The target was the adenylate kinase isoenzyme 6 homolog from Trichuris.

Target sequence: MVRRSKPNFLIAGTPGTGKTTVCNRVVQLAPLELINLSNLAREHGFLKEFDDTFQCPVVDEDKLFSYVEKKLLQGNCIVDYHACDIFTPRTIDAVFVLRCDTEILYDRLVSRGYGPTKLQSNMECEIFDSLLEEAMNAFPHDHVFALKNNNEQDVEVNAKLIVSQYRSWKQPDDKRCSKKAGLCSSSE

Starting minibinder: MRRRRRDDEDEDEEVEYLRRVREETYEQLLELKDSNAPPEEFERLKQFLLARYMEVHAELRRNR

Folding the sequences together gives this model.
Amino acid sequence: MVRRSKPNFLIAGTPGTGKTTVCNRVVQLAPLELINLSNLAREHGFLKEFDDTFQCPVVDEDKLFSYVEKKLLQGNCIVDYHACDIFTPRTIDAVFVLRCDTEILYDRLVSRGYGPTKLQSNMECEIFDSLLEEAMNAFPHDHVFALKNNNEQDVEVNAKLIVSQYRSWKQPDDKRCSKKAGLCSSSE
Amino acid sequence: MRRRRRDDEDEDEEVEYLRRVREETYEQLLELKDSNAPPEEFERLKQFLLARYMEVHAELRRNR
Repeated sequence: MVRRSKPNFLIAGTPGTGKTTVCNRVVQLAPLELINLSNLAREHGFLKEFDDTFQCPVVDEDKLFSYVEKKLLQGNCIVDYHACDIFTPRTIDAVFVLRCDTEILYDRLVSRGYGPTKLQSNMECEIFDSLLEEAMNAFPHDHVFALKNNNEQDVEVNAKLIVSQYRSWKQPDDKRCSKKAGLCSSSE
Repeated sequence: MRRRRRDDEDEDEEVEYLRRVREETYEQLLELKDSNAPPEEFERLKQFLLARYMEVHAELRRNR
């Protein structure tokens, strides 16, 4: 049985919701190792065929996960990625899903040069809560947190909340009694 | 090239109308999300409402 002394956190969200900005702030405040999965996929060529509809390569997520699994087993990672379903509770201890108001998200994606199909797909994903539902289906509900992230003040508040969860995180076998002390909730 | 005066009361009313349409379209998307529409109707309405939302927002963006 592999036990981690420090947690692994996933920061998830539709592109444009501020994942990298929040992750960068968190690692300034706490000694988590940042893993940007999209950058790793490009750097190591964990890519499949090109998707002509979305004008991007398809990520080889099996290779990507196999590559990072060793780091995740050691713990103390904060992972930046736009999907949750390649992870399991065995490797990720909590998921923070960043949310963004749709008019703000639209403007950010346009400024990134997204074409109409990719823009509409990402707007649909955010409007329909697709990533939050994905996280709730894959992880214990009390380890999934939805965080509004519209502006710089939200980034600071959210980063401090994530750091607070990091500093107070307790391993499950140490935490059989924690049900009396308090609750972690995904309703935040 | 056309810049429109923003202090025109008719233009302010148009912006407010477009803002209201965007809000109504967003609410219709949420209602559709929770609906029991048949799959083909659901997809058709979803694509229509998403396109309308984005078109109205793009128009608001140009007028600001």

Every structure and binding outcome you will meet here was predicted by computation, and none was measured.

The first mutant was L50H+A58G, in the binder's second helix. Leu50 had rested against the target's Gln120 and Glu124, while Ala58 only grazed its Tyr106. The pair likely made a far poorer binder than the start. No reliable bound structure emerged, but a polar histidine may have fitted badly, and glycine tends to loosen helices.

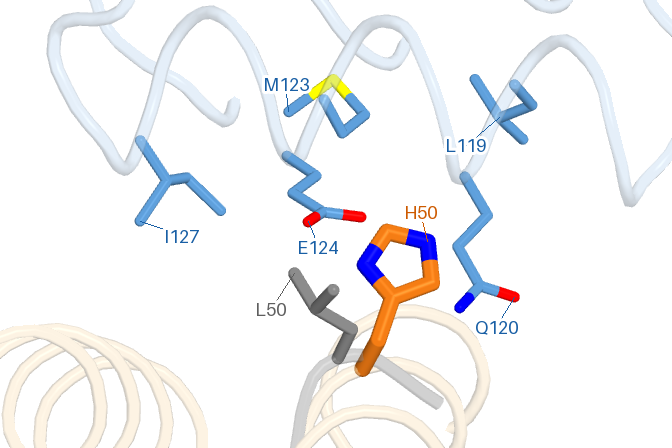
L50H near target Gln120 and Glu124, with the old side chain in gray, the new one in orange and target residues in blue. In every panel, a dashed line is a polar contact in that particular model; some don't hold up in repeat predictions, and the text doesn't count them.

Q47M+L50W changed the same leucine along with Gln47, which had hydrogen-bonded to target Gln120. The predicted verdict was greatly reduced binding. The binder could not be placed with confidence, so crowding by the bulky tryptophan is only a guess.

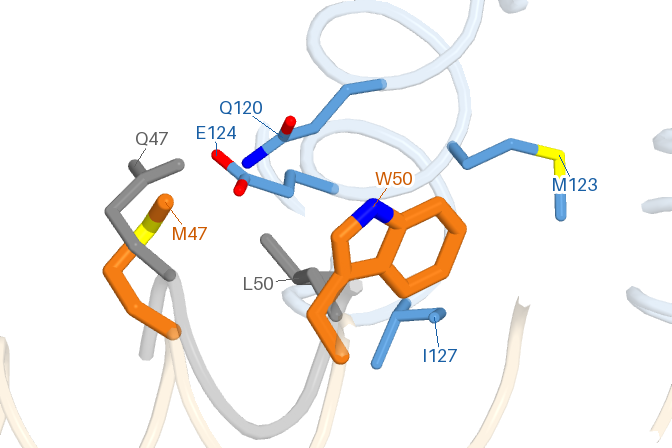
Q47M+L50W beside target Gln120, Met123, Glu124 and Ile127.

F42Y+L50N+H57L altered Leu50 and two others along that helix: Phe42, which touched target Phe128, and His57, which met target Glu103 and Tyr106 and hydrogen-bonded to Asp107. With these introduced, the modelled complex was weaker. Its geometry was uncertain, though losing a hydrophobic side chain at position 50 was again a suspect.

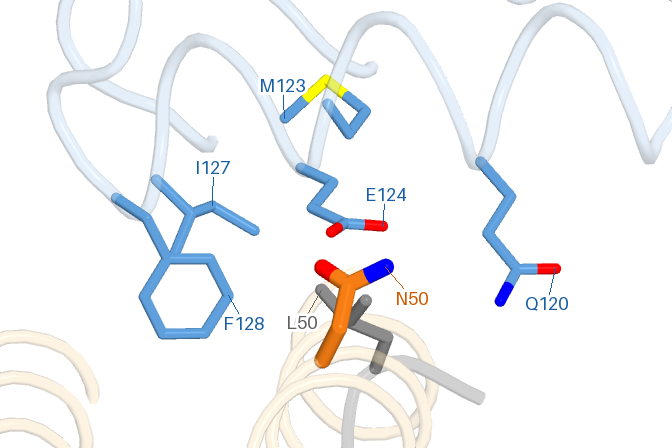
L50N among target Gln120, Glu124 and Phe128.

F42V+L50F shrank the side chain facing target Phe128 and enlarged the one facing Gln120 and Glu124. This binder was likely on par with the start, which we kept. Val42 made no lasting contact, and the binder shifted, with Phe50 against target Tyr106, Leu119, Gln120 and Met123. That packing may have offset the contacts lost by binder Leu29 and Lys33.

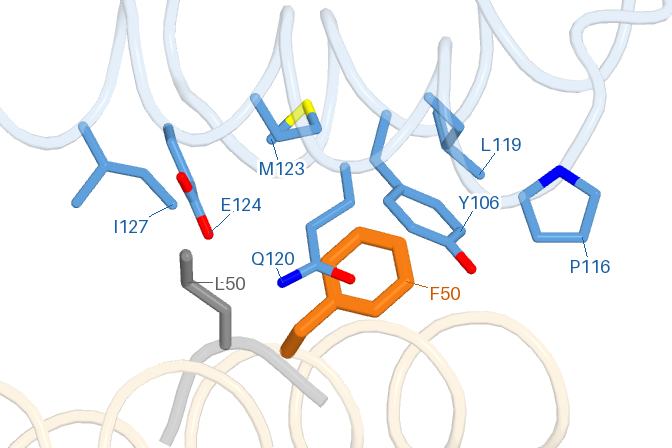
L50F with target Tyr106, Leu119, Gln120 and Met123.

R61H, late in the second helix, replaced an arginine that lay against target Tyr106 and formed a salt bridge with Asp107. The computed verdict was improved binding, and this became the best design so far. His61 still met Tyr106 and hydrogen-bonded to Asp107, while binder His57 lost its own bond to that aspartate. A compact ring may suit this spot better than a long, flexible chain.

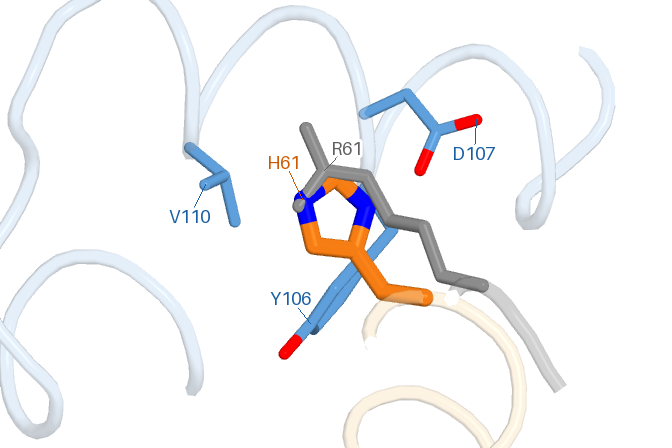
R61H beside target Tyr106, Asp107 and Val110.

K33I, in the first helix, removed a lysine that touched target Phe128 and paired with Asp129. When it was introduced, the predicted complex was weaker. Ile33 found no steady partner, so the lost salt bridge probably mattered.

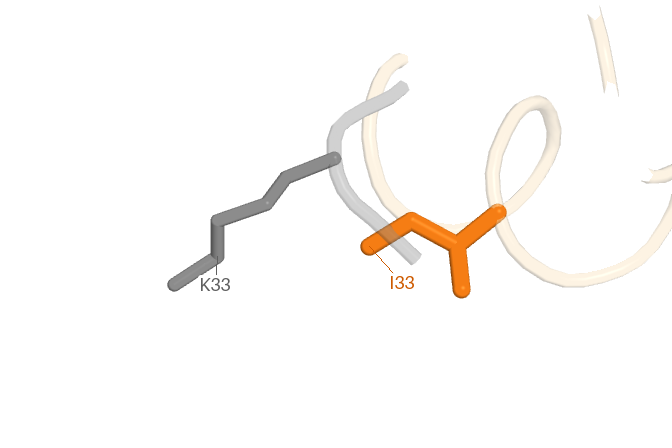
K33I, with the old binder laid onto the new pose and no target residue close enough to draw.

R22M+K46A+H57D removed the salt bridges from binder Arg22 and Lys46 to target Glu103 and Glu124, respectively, along with the histidine lying against target Glu103, Tyr106 and Met123. The result was likely a far poorer binder than the best design so far. There was no dependable structure to inspect, but removing positive charges and adding a negative one would plausibly suit this acidic surface badly.

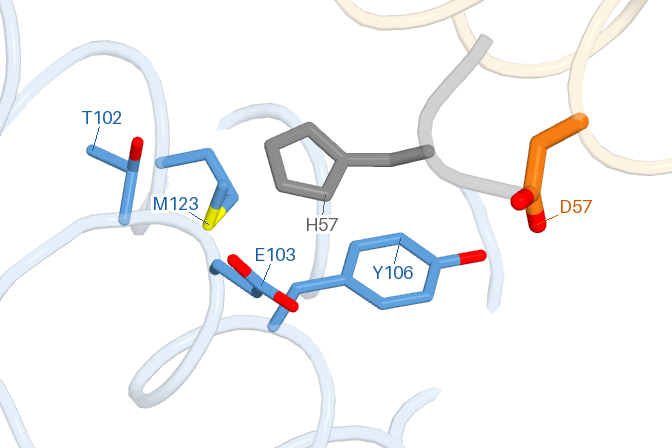
H57D, laid onto the earlier design's pose, near target Thr102, Glu103, Tyr106 and Met123.

Q47H+H57L replaced that same histidine, plus Gln47, which by now only brushed target Gln120. The verdict was improved predicted binding, and both substitutions were carried forward. His47 made no consistent contact, whereas Leu57 settled against target Thr102, Glu103 and Tyr106, and binder Arg19 and Leu60 also reached Glu103. Hydrophobic packing at position 57 is a plausible reason, although neither substitution was tested alone.

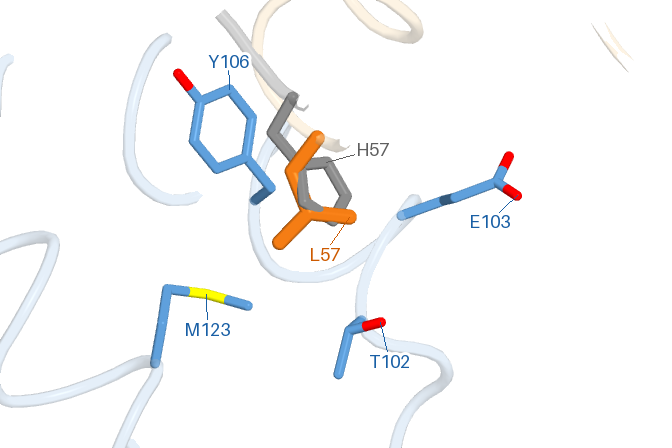
H57L among target Thr102, Glu103, Tyr106 and Met123.

R2P changed a residue in the binder's opening loop that had no regular contact with the target. With it, the modelled complex was essentially no different, and it was not kept. Proline did not engage the target either.

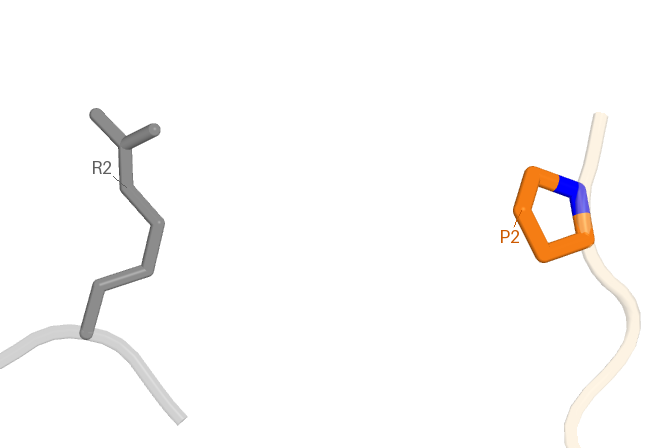
R2P, with the old binder overlaid on the new pose and no target residue within drawing range.

V15I+R22E+Y26K took us to the first helix, where Val15 had no steady partner, Arg22 paired with target Glu103, and Tyr26 leaned on target Ile127. This was likely a better binder, and it became the best design so far. Ile15 and Glu22 made no lasting contact, and Lys26 only skimmed target Ile127 and Asp129. However, binder Leu18 now reached Glu103, and binder Arg19 added a salt bridge to target Asp101, while binder Lys33 let go of Phe128. The benefit may have been indirect, and no single substitution can claim it.

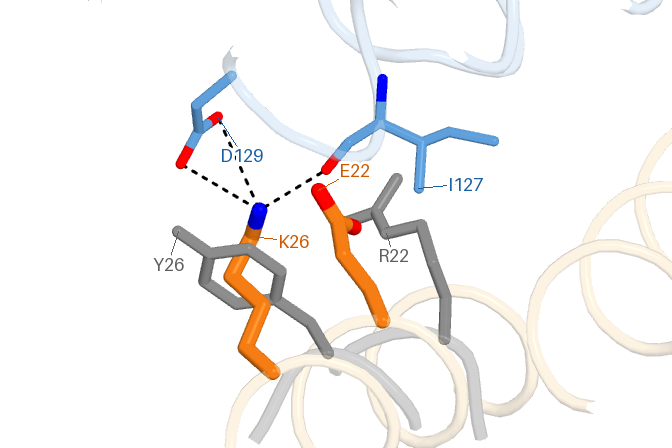
R22E+Y26K with target Ile127 and Asp129, the old binder laid onto the new pose.

R19K exchanged the arginine that now bridged target Asp101 and Glu103. The predicted verdict was reduced binding. Lys19 held only Glu103, and binder Glu22 came close to that like charge. Arginine's broad charged tip probably spans two carboxylates more easily than lysine's single amine.

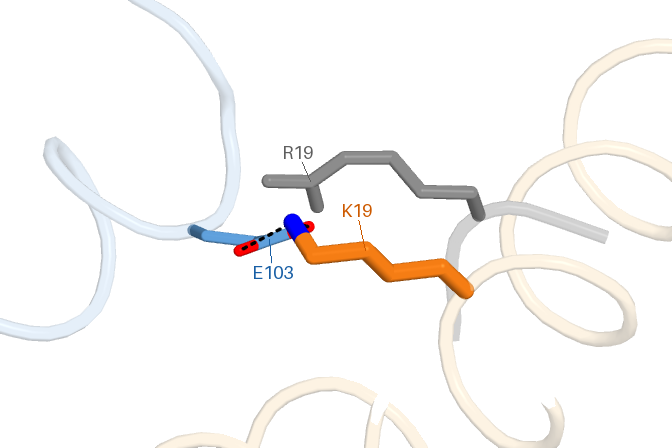
R19K near target Glu103, with the old binder overlaid on the new pose.

L18I+L49I+L60F changed three binder leucines, of which Leu18 and Leu60 touched target Glu103 and Leu49 had no steady partner. With these in place, the computed complex was weaker. Phe60 kept its contact, but Ile18 only grazed the target, and binder Lys46 and Leu50 came away from target Phe128. Looser packing may explain the decline.

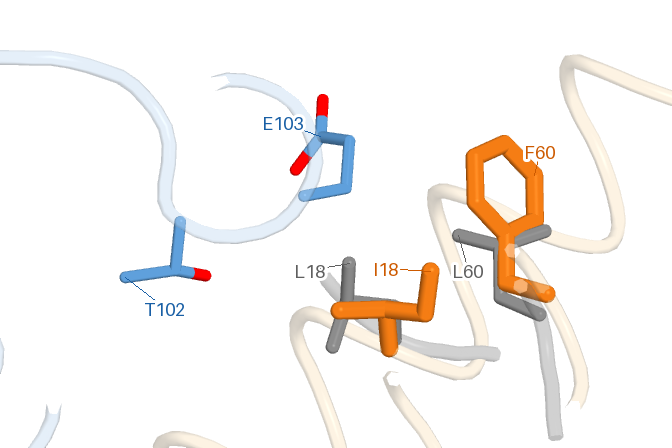
L18I+L60F beside target Thr102 and Glu103.

H61R restored the original arginine in place of a histidine that touched target Tyr106, Asp107 and Val110 and hydrogen-bonded to the aspartate. It likely made a far poorer binder. Arg61 formed a salt bridge with Asp107 but missed Val110, and binder Leu18, Leu57 and Leu60 lost contacts around target Thr102 and Glu103. Notice that a salt bridge apparently could not make up for the lost fit.

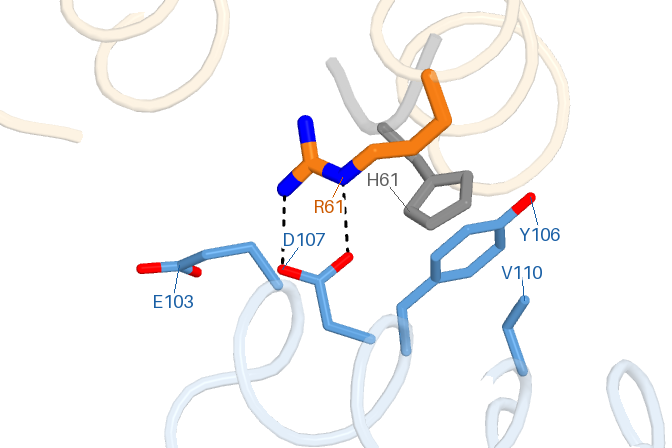
H61R with target Glu103, Tyr106, Asp107 and Val110.

F42Y+H61R combined that reversal with a change at binder Phe42, which no longer engaged the target. The modelled verdict was sharply reduced binding. Tyr42 found no partner and the same leucine contacts disappeared, so the arginine was probably responsible.

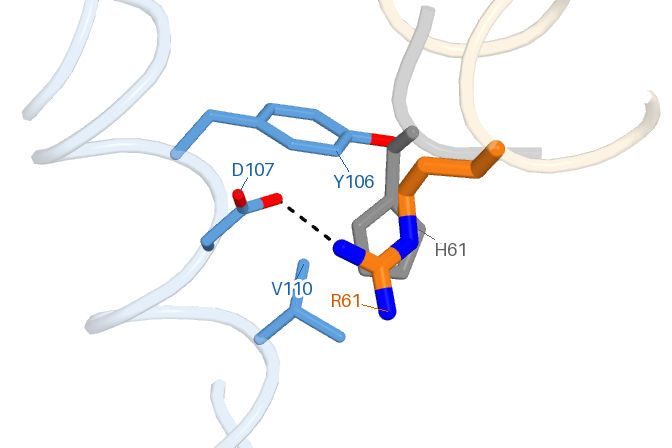
H61R beside target Tyr106, Asp107 and Val110.

In L50I+L57V+R64K, Leu50 had covered target Gln120, Glu124 and Phe128, Leu57 had met target Thr102, Glu103 and Tyr106, and the terminal Arg64 had paired with target Asp107. With all three introduced, the predicted complex was much weaker. Ile50 and Lys64 kept those partners, while Val57 lost Thr102. So small a change hardly explains the drop, though isoleucine and valine, which branch near the backbone, favor helices less than leucine does.

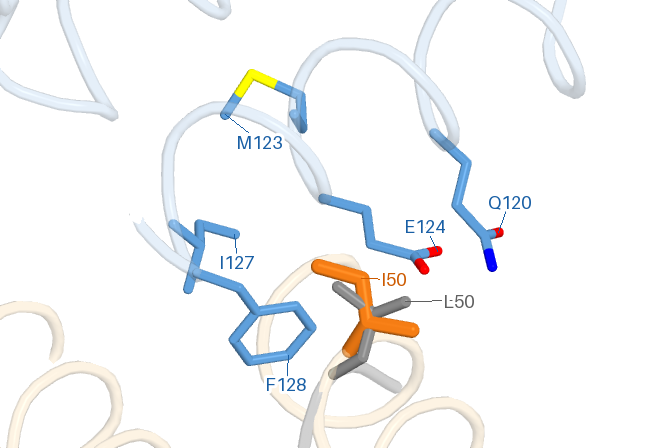
L50I among target Gln120, Glu124 and Phe128.

R64K alone changed the binder's terminal partner for target Asp107. It likely gave a poorer binder than the best design so far. Lys64 bridged both Glu103 and Asp107 on the target, but binder Leu18, Arg19 and Leu50 lost target Glu103, Asp101 and Phe128, respectively. Those distant losses may have outweighed the local gain.

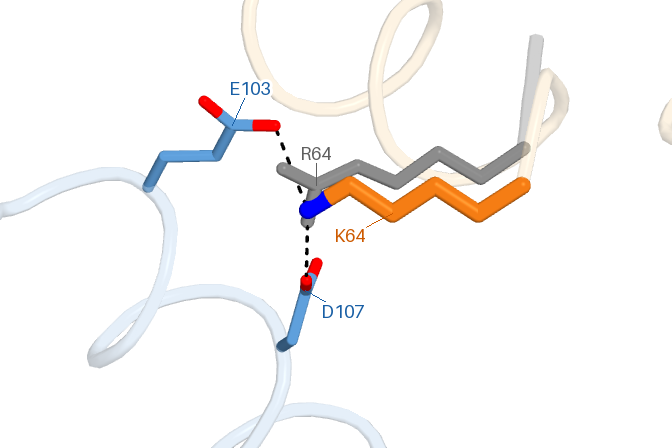
R64K near target Glu103 and Asp107.

L18I+R19K+H61R changed the leucine on target Glu103, the arginine spanning Asp101 and Glu103, and the histidine bonded to Asp107. The computed verdict was greatly reduced binding. Ile18 lost contact, Lys19 held only Glu103, and although Arg61 reached target Val110 this time, binder Leu57 and Leu60 again lost contacts. R19K and H61R had each been unfavorable alone, so both probably contributed.

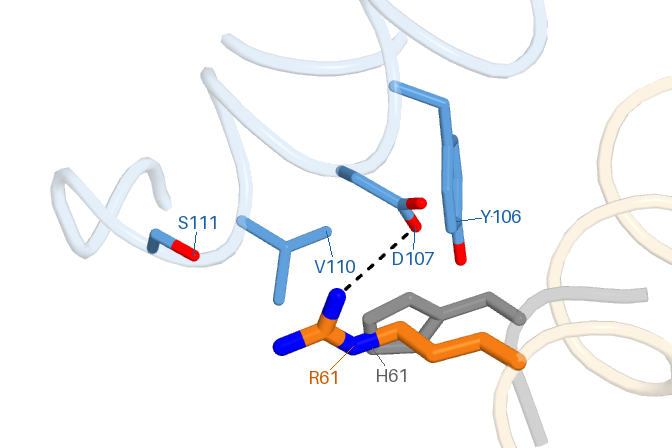
H61R with target Tyr106, Asp107, Val110 and Ser111.

L29F+Y53R+L57M involved both helices. Leu29 had touched target Phe128, Tyr53 had lain against target Thr102 and Ile127 while hydrogen-bonding to the threonine, and Leu57 had met target Thr102, Glu103 and Tyr106. With these substitutions, the modelled complex was far weaker. Phe29 kept Phe128, Arg53 kept the hydrogen bond but no longer lay against Thr102, and Met57 traded Glu103 for target Met123. Losing the tyrosine ring may have been costly, but we cannot separate the three effects.

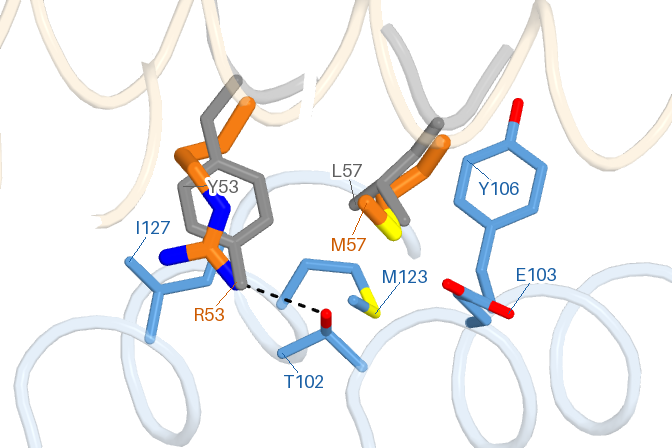
Y53R+L57M among target Thr102, Glu103, Tyr106, Met123 and Ile127.

The best design overall carried V15I+R22E+Y26K+Q47H+H57L+R61H. Its interface was confidently modelled, and it was predicted to bind far better than the start.

Final sequence: MRRRRRDDEDEDEEIEYLRRVEEETKEQLLELKDSNAPPEEFERLKHFLLARYMEVLAELHRNR

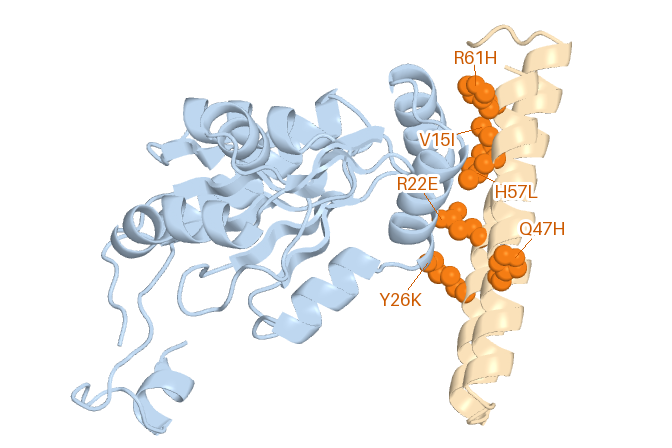
The whole final complex, with the target in pale blue, the binder in pale orange and side chains that differ from the start as orange spheres.

So what did this target want? The predictions favored a largely hydrophobic stripe along the binder's second helix: Leu50 against target Gln120, Glu124 and Phe128, Tyr53 against Thr102 and Ile127, and Met54 and Leu57 around Tyr106. The clearest single preference was histidine at binder position 61, fitted against target Tyr106 and Val110 and hydrogen-bonded to Asp107. Around that stripe, the predictions favored arginines at binder positions 19 and 64 for target Asp101, Glu103 and Asp107, with binder Leu18 and Leu60 touching Glu103, and binder Leu29 and Lys46 touching Phe128.

They disfavored lysine in place of either arginine, and arginine at position 61. Less certainly, because those substitutions came in groups, they also argued against polar residues or tryptophan at position 50, aspartate at 57, arginine at 53, and swapping interface leucines for isoleucine or valine.